# Editing a minibinder against an alpha/beta family hydrolase

Our target is an alpha/beta family hydrolase from Gammaproteobacteria.

Target sequence: MAELLKAAVSAKARMLLCHGAGAPVQSEFCQQLASHLAAQGIDVWGFNFAYMQQCLAGQRRPPPKMPVLIAQLQEELFGMATDLPLILAGKSMGARVVTMLCAGIAGEVPAAVKAVCCYGYPFHPPKKDSWRTGHFDTLRRPVLVMQGERDPFGTAAELCSLSWPEVEVNWLRSADHDFKPLKSSGLTQQQLLQQAAERTGRFIDDVILET

Starting binder: DEEEFEFFFDTGNLDELAEFLEWVLEDDDVDAVDELFDLARRRGNPEFVDIARPFLEAMREERR

Every structure and binding outcome here is a computer prediction rather than a measurement.

## A18D+E26T

We begin in the binder's second helix with A18D+E26T. A18 rests against target A21, while E26 forms salt bridges with target R96 and R132.

The result is a predicted loss, so the starting binder remains our baseline. The design has no reliable pose to inspect. Threonine cannot supply the charge that pairs with those arginines, and aspartate may be uncomfortable at a small nonpolar contact, so either edit could be responsible.

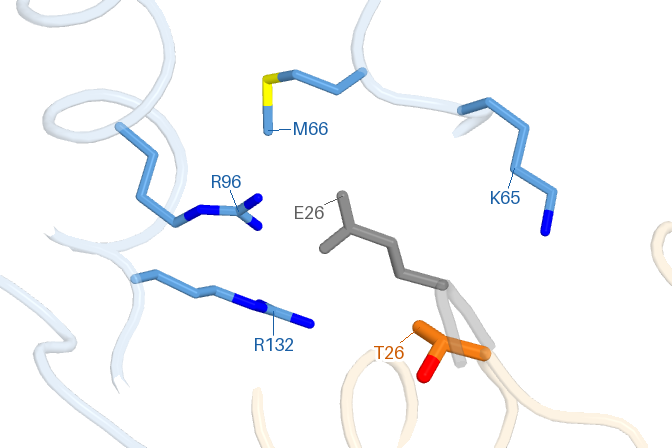
E26T laid onto the earlier design's pose, with the old side chain gray, the new one orange, and target K65, M66, R96 and R132 blue. Dashes in these pictures mark polar contacts in a single prediction; some don't hold up in repeat predictions, and the text doesn't count them.

## F20Y+P54M

Now take F20Y+P54M. Binder F20, in helix 2, lies against target P125, and binder P54, in helix 4, touches target R60 and R61.

Computed binding goes up, and both edits enter the baseline. Y20 keeps the P125 contact, while M54 holds both arginines and also reaches target P62. Elsewhere, binder R53 no longer sits near the like charge of target R60, and binder E22 loses touch with target A21. The longer, flexible methionine may fit this loop better, but we cannot divide the credit between the edits.

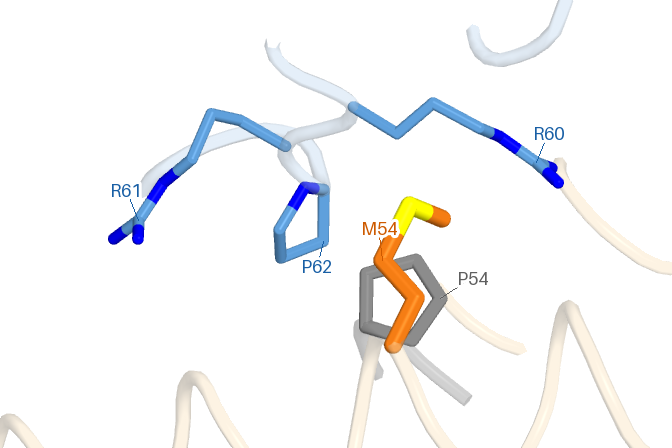
P54M with target R60, R61 and P62.

## E19R+F55L

Next comes E19R+F55L. Binder E19, in helix 2, nestles among target G20, A21, S92, M93 and F153, hydrogen bonding to S92 and to the backbone of A21 and M93. Binder F55, in helix 4, covers target P62 and P63.

The predicted effect is strongly negative, and we keep neither edit. No dependable pose emerges. A site that offers hydrogen bonds to a carboxylate probably suits a long, positive arginine poorly, although losing the aromatic ring at position 55 may also cost something.

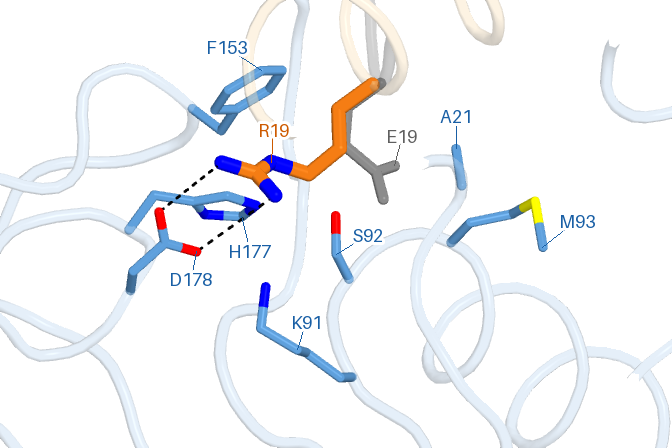
E19R among target A21, K91, S92, M93, F153, H177 and D178.

## E19R+E61D

In E19R+E61D, the same replacement of the hydrogen-bonded glutamate has a different partner. Binder E61, in helix 4, forms a salt bridge with target R61.

We get a large predicted loss, and the baseline stands. Again the binder cannot be placed with confidence. The shared edit, E19R, becomes the likelier cause, though we have not seen it alone.

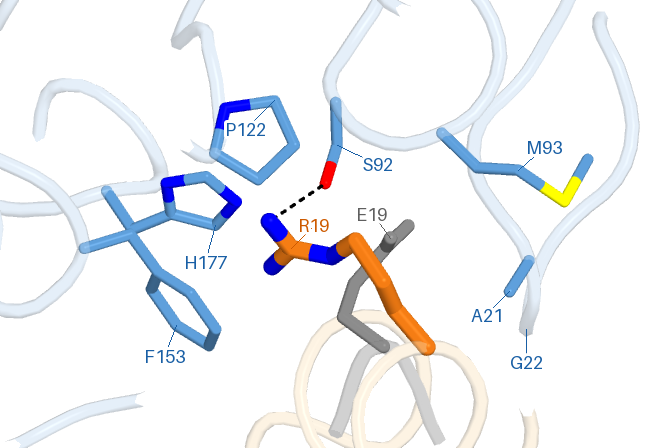
E19R with target A21, G22, S92, M93, P122, F153 and H177.

## N13D+D28Y

N13D+D28Y takes us to the binder's loops. N13 hydrogen bonds to target D178, and D28 only grazes target K65.

This pair is computed to be highly unfavorable and is dropped. Without a trustworthy pose, we can only reason from chemistry. Aspartate at position 13 would replace a hydrogen bond donor with a negative charge beside another negative charge. The bulky tyrosine could contribute too.

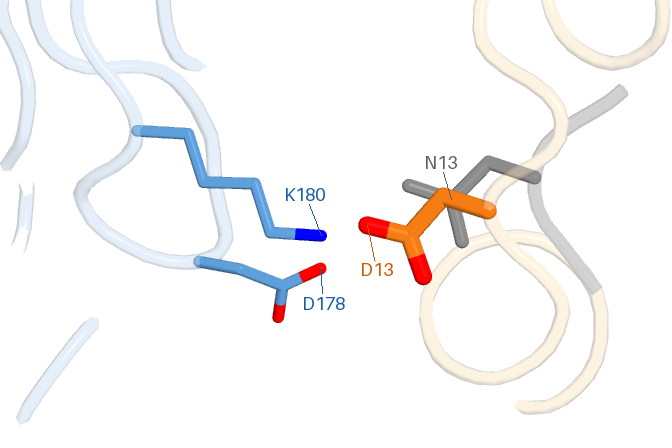
N13D beside target D178 and K180.

## A32S

What about A32S? This alanine sits in the binder's third helix and makes no persistent contact with the target.

Computed binding is essentially unchanged, so the baseline keeps alanine. Serine finds no lasting partner either, which is probably why the added hydroxyl matters so little in this design.

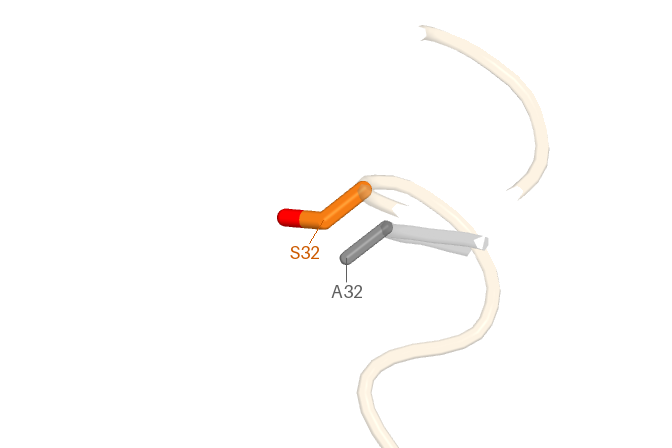
A32S, with no target residue close enough to draw.

## E19D+F55W

E19D+F55W shortens one binder side chain and enlarges another. E19 holds its hydrogen bonds to target A21, M93 and S92, and F55 lies over target P62 and P63.

Computed binding falls sharply, and the baseline stays. The pose is too uncertain to read. Aspartate keeps the charge with less reach, while tryptophan might crowd the prolines, but this pair cannot tell us which edit matters.

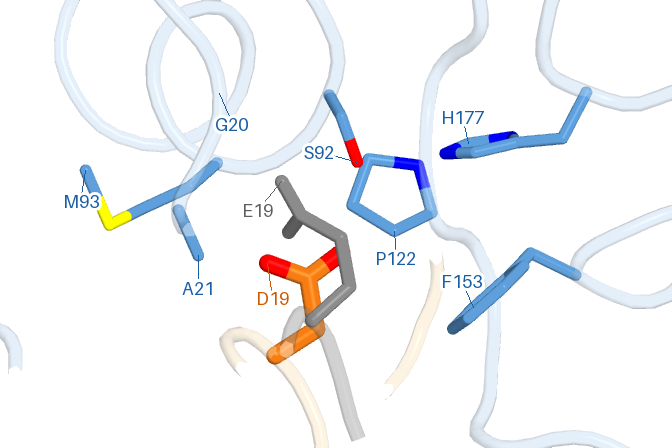
E19D laid onto the earlier design's pose, with target G20, A21, S92, M93, P122, F153 and H177.

## F8L+A58V

With F8L+A58V we exchange nonpolar side chains. Binder F8, in helix 1, leans on target P126, and binder A58, in helix 4, meets target P62.

The predicted effect is negative, so neither edit is carried forward. V58 still touches P62, but L8 has no stable target contact. Losing the ring against proline is a plausible cause, as is valine's weaker preference for a helix.

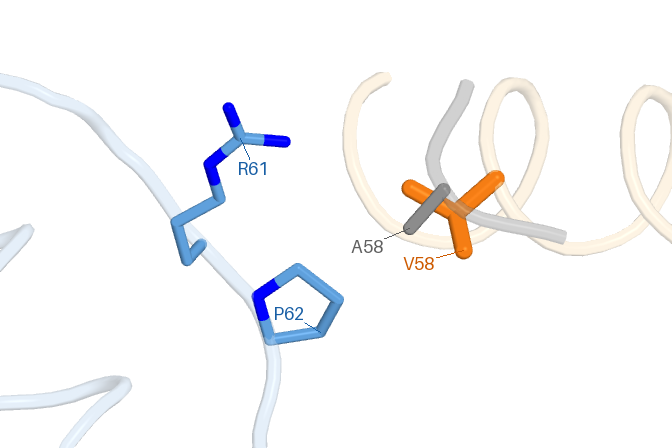
A58V next to target R61 and P62.

## E16A+E19K

E16A+E19K replaces two acids in the binder's second helix. E16 touches target F153 and H177, close to the like charges of D176 and D178. E19 occupies the hydrogen-bonding site around target S92.

The predicted loss is large, and we keep the baseline. There is no convincing pose. Lysine, like arginine, probably brings an unsuitable charge to position 19, and alanine may give up useful packing at position 16.

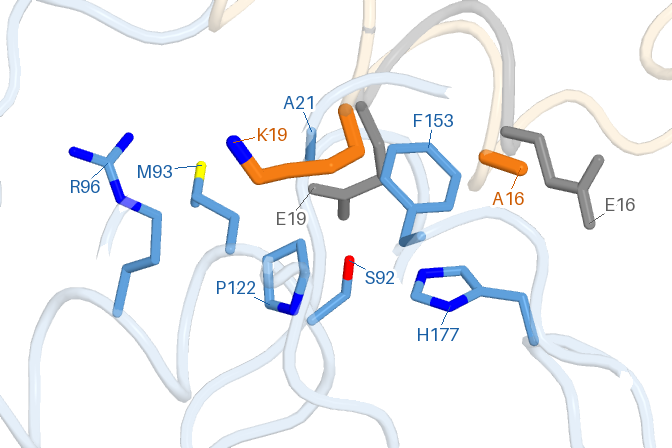
E16A+E19K with target A21, S92, M93, R96, P122, F153 and H177.

## A18L+E19S

Consider the neighboring edits A18L+E19S. Binder A18 contacts target A21, and binder E19 bonds to target S92 and the backbone of A21 and M93.

The design is computed to be unfavorable and is set aside. L18 touches both A21 and G22 on the target. S19 retains the S92 hydrogen bond and the contact with target F153, but both backbone bonds disappear, and binder E22 comes away from target P63. A small, neutral serine probably satisfies only part of this site, though leucine's share is unknown.

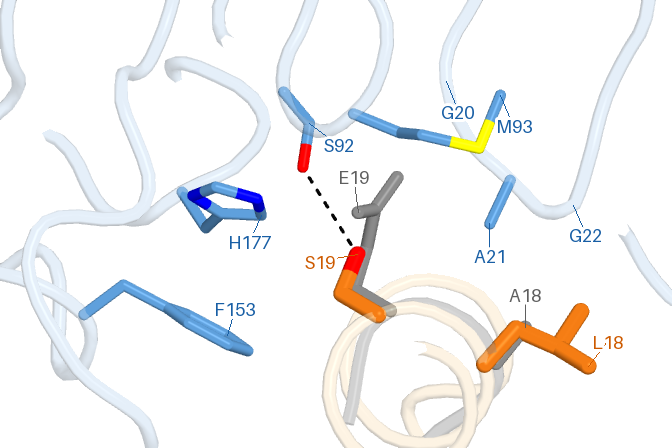
A18L+E19S with target G20, A21, G22, S92, M93, F153 and H177.

## E22W

We stay in helix 2 for E22W. Binder E22 lies against target P63 and M93 and makes a salt bridge with target R96.

The result is a large predicted gain, and W22 joins the baseline. Tryptophan contacts target P63, M66, L69, M93 and R96, and hydrogen bonds to the backbone of P64. Binder L25 also picks up target K65, while binder E19 loses target G20.

Because this edit comes alone, we can give it the credit. The broad indole ring probably fills a largely hydrophobic pocket that glutamate only partly uses, and its NH can donate a hydrogen bond. Together these appear to outweigh the salt bridge.

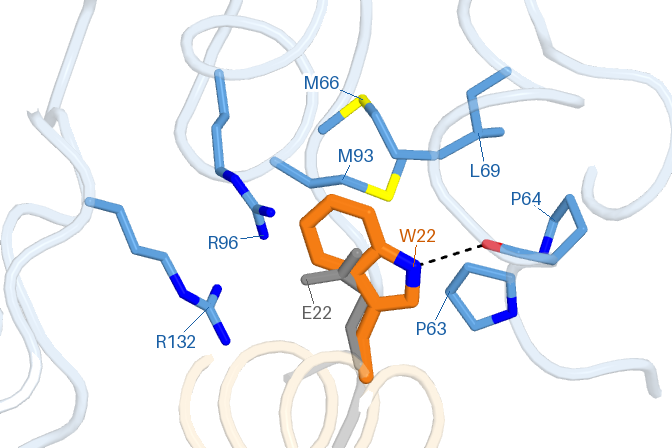
E22W among target P63, P64, M66, L69, M93, R96 and R132.

## A18K+E26R

A18K+E26R puts two positive side chains on helix 2. In the baseline, binder A18 touches target A21, and binder E26 pairs with target R96.

Computed binding drops steeply, and both edits are discarded. The binder's placement is unreliable. Arginine at position 26 would turn an attraction to R96 into a repulsion, a likely penalty, although we cannot separate it from the lysine's effect.

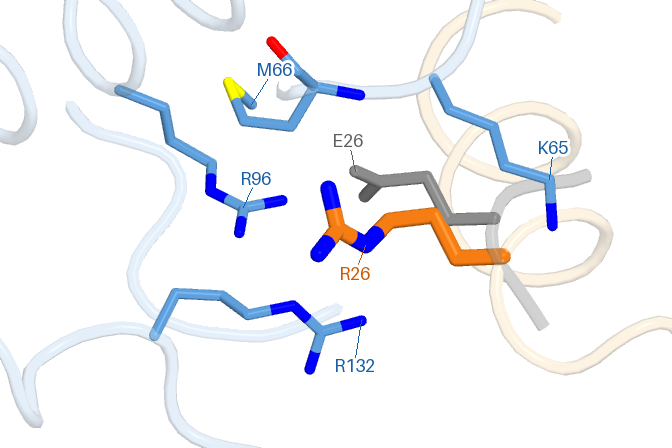
E26R with target K65, M66, R96 and R132.

## E16M+E26D

Now we have E16M+E26D. Binder E16 rests on target F153 and H177 near the acidic D176 and D178, and binder E26 bridges to target R96.

The pair is computed to be strongly unfavorable, leaving the baseline as it is. Yet M16 keeps both packing partners, and D26 keeps the salt bridge. Binder D27 gains a bridge to target R132, while binder F7 and L25 lose target P126 and K65, respectively. These shifts do not readily explain so large a loss.

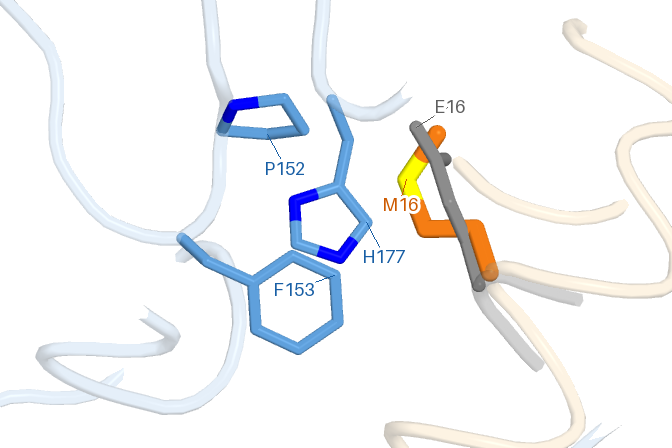
E16M beside target P152, F153 and H177.

## A32S with W22 present

A32S returns, now on the baseline containing W22. Binder A32, in helix 3, still has no regular partner on the target.

This time computed binding goes down, and the edit is not kept. S32 makes no sustained contact. Binder F7 loses target P126 and K127, while binder D27 gains the bridge to target R132. A small shift in seating might be involved, but nothing at position 32 itself explains the result.

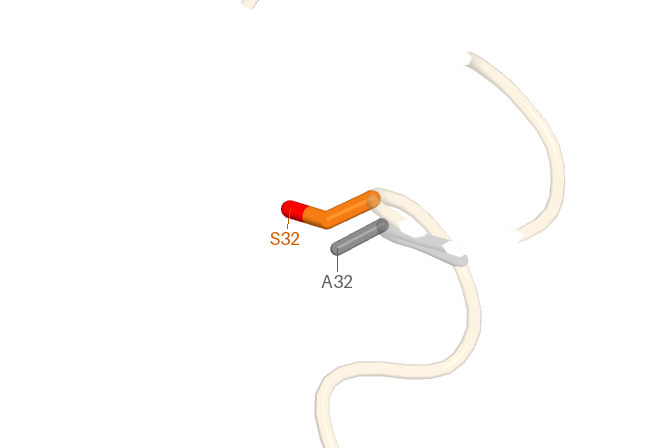
A32S, with no target residue within drawing distance.

## E16F

E16F places an aromatic ring in helix 2, where the binder's glutamate touches target F153 and H177 and sits near D176 and D178.

We see a predicted loss, so glutamate stays. F16 lies against target D176, H177 and D178 and no longer touches F153. The bridge from binder D27 to target R132 appears again. Removing an apparent charge repulsion is evidently not enough. Perhaps this partly polar patch prefers a polar side chain, but the contacts do not settle it.

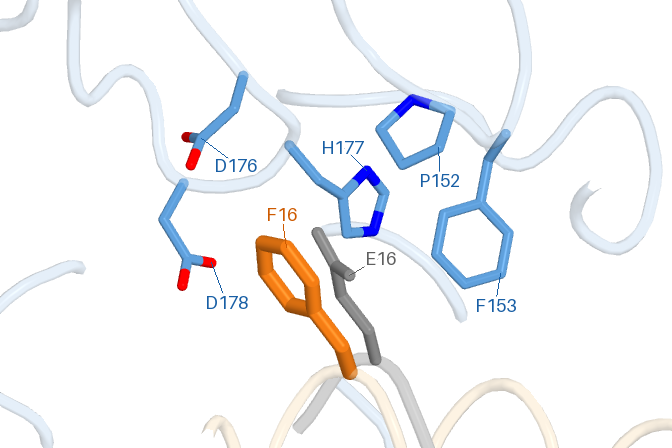
E16F with target P152, F153, D176, H177 and D178.

## W23L+A32S

In W23L+A32S, the helix 3 edit is paired with one in helix 2. Binder W23 rests against target P125 and R132, while A32 has no consistent contact.

The predicted effect is positive, and both edits pass into the baseline. L23 keeps those partners, adds target R96 and F153, and makes a backbone hydrogen bond with R132. S32 now hydrogen bonds to target K128. Binder E4, D15 and Y20 gain target K127, G22 and P126, respectively, while binder F8 loses P126 and binder L25 loses P62 and K65.

A32S alone is unfavorable on the same baseline, so W23L makes the difference. The smaller leucine may let the binder settle differently, possibly bringing the serine into play.

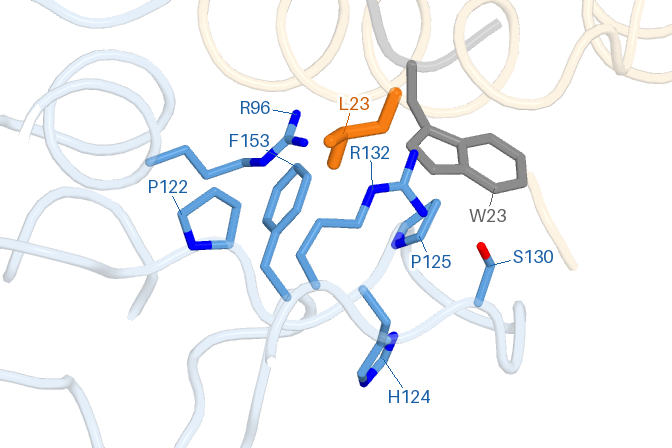
W23L with target R96, P122, H124, P125, S130, R132 and F153.

## E4L

For E4L we move to the binder's first helix. E4 touches target K127 and forms a salt bridge with target K128.

The edit is computed to be unfavorable, and E4 remains. Leucine only brushes target P126 and K127. These neighboring lysines probably favor an acidic partner, and leucine offers little packing in exchange for the lost charge.

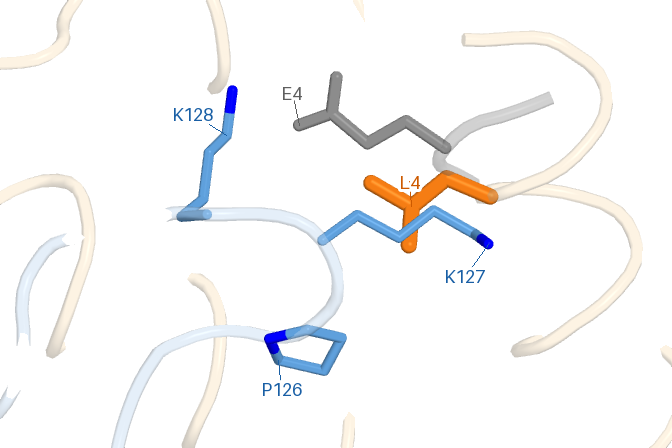
E4L near target P126, K127 and K128.

## E19D

Here is E19D by itself. Binder E19 contacts target A21, S92, M93, P122 and F153, with hydrogen bonds to S92 and the backbone of A21 and M93.

The predicted effect is about neutral, and the baseline keeps glutamate. D19 loses the M93 bond, keeps those to A21 and S92, adds one to target H177 and still touches F153. Binder L23 trades target R96 for P122, and binder D15 loses target G22.

The site seems to accept either carboxylate by rearranging its hydrogen bonds. That casts suspicion on F55W in the earlier E19D+F55W design, although the baseline has changed since then.

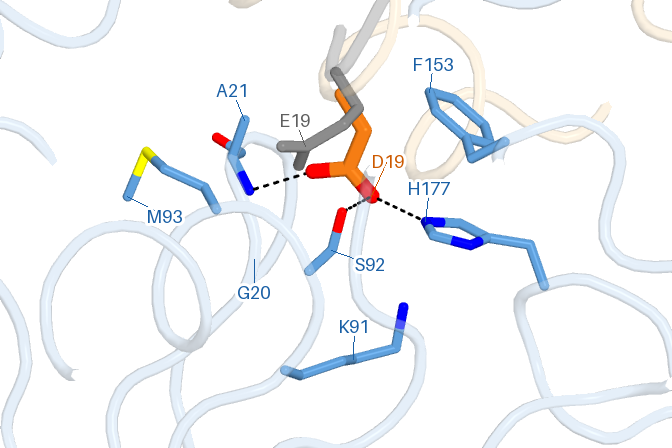
E19D among target G20, A21, K91, S92, M93, F153 and H177.

## F20Y+E22W+W23L+A32S+P54M

The best design overall carries F20Y+E22W+W23L+A32S+P54M. It shows a large predicted gain over the start and has a confidently modelled interface.

Final binder: DEEEFEFFFDTGNLDELAEYLWLVLEDDDVDSVDELFDLARRRGNPEFVDIARMFLEAMREERR

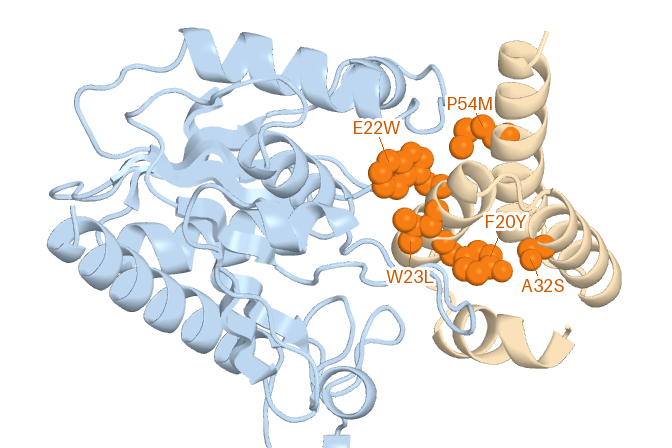
The whole final complex, with the target pale blue, the binder pale orange, and side chains that differ from the start as orange spheres.

So what does this target want? The predictions favor an interface carried by the binder's second helix. The clearest preference is tryptophan at position 22, against target P63, M66, L69, M93 and R96. Beside it, they favor leucine over tryptophan at 23, at least with serine at 32. Position 19 suits an acid, glutamate or aspartate, that hydrogen bonds around target S92. Glutamate remains the preferred choice at 26, facing target R96 and R132, and at 16, despite the acids nearby.

Around that center, the favored design covers target prolines with nonpolar or aromatic side chains: binder F7 and Y20 on one flank, and M54, F55 and A58 on the other. Binder E4, D29 and S32 offer acidic or polar partners to target K128, and binder N13 hydrogen bonds to target D178.

The predictions argue against hydrophobic replacements at binder positions 4 and 16. On the less direct evidence of paired edits, they also discourage positive charge at 19 or 26, an acid at 13, and replacing the phenylalanine at 55.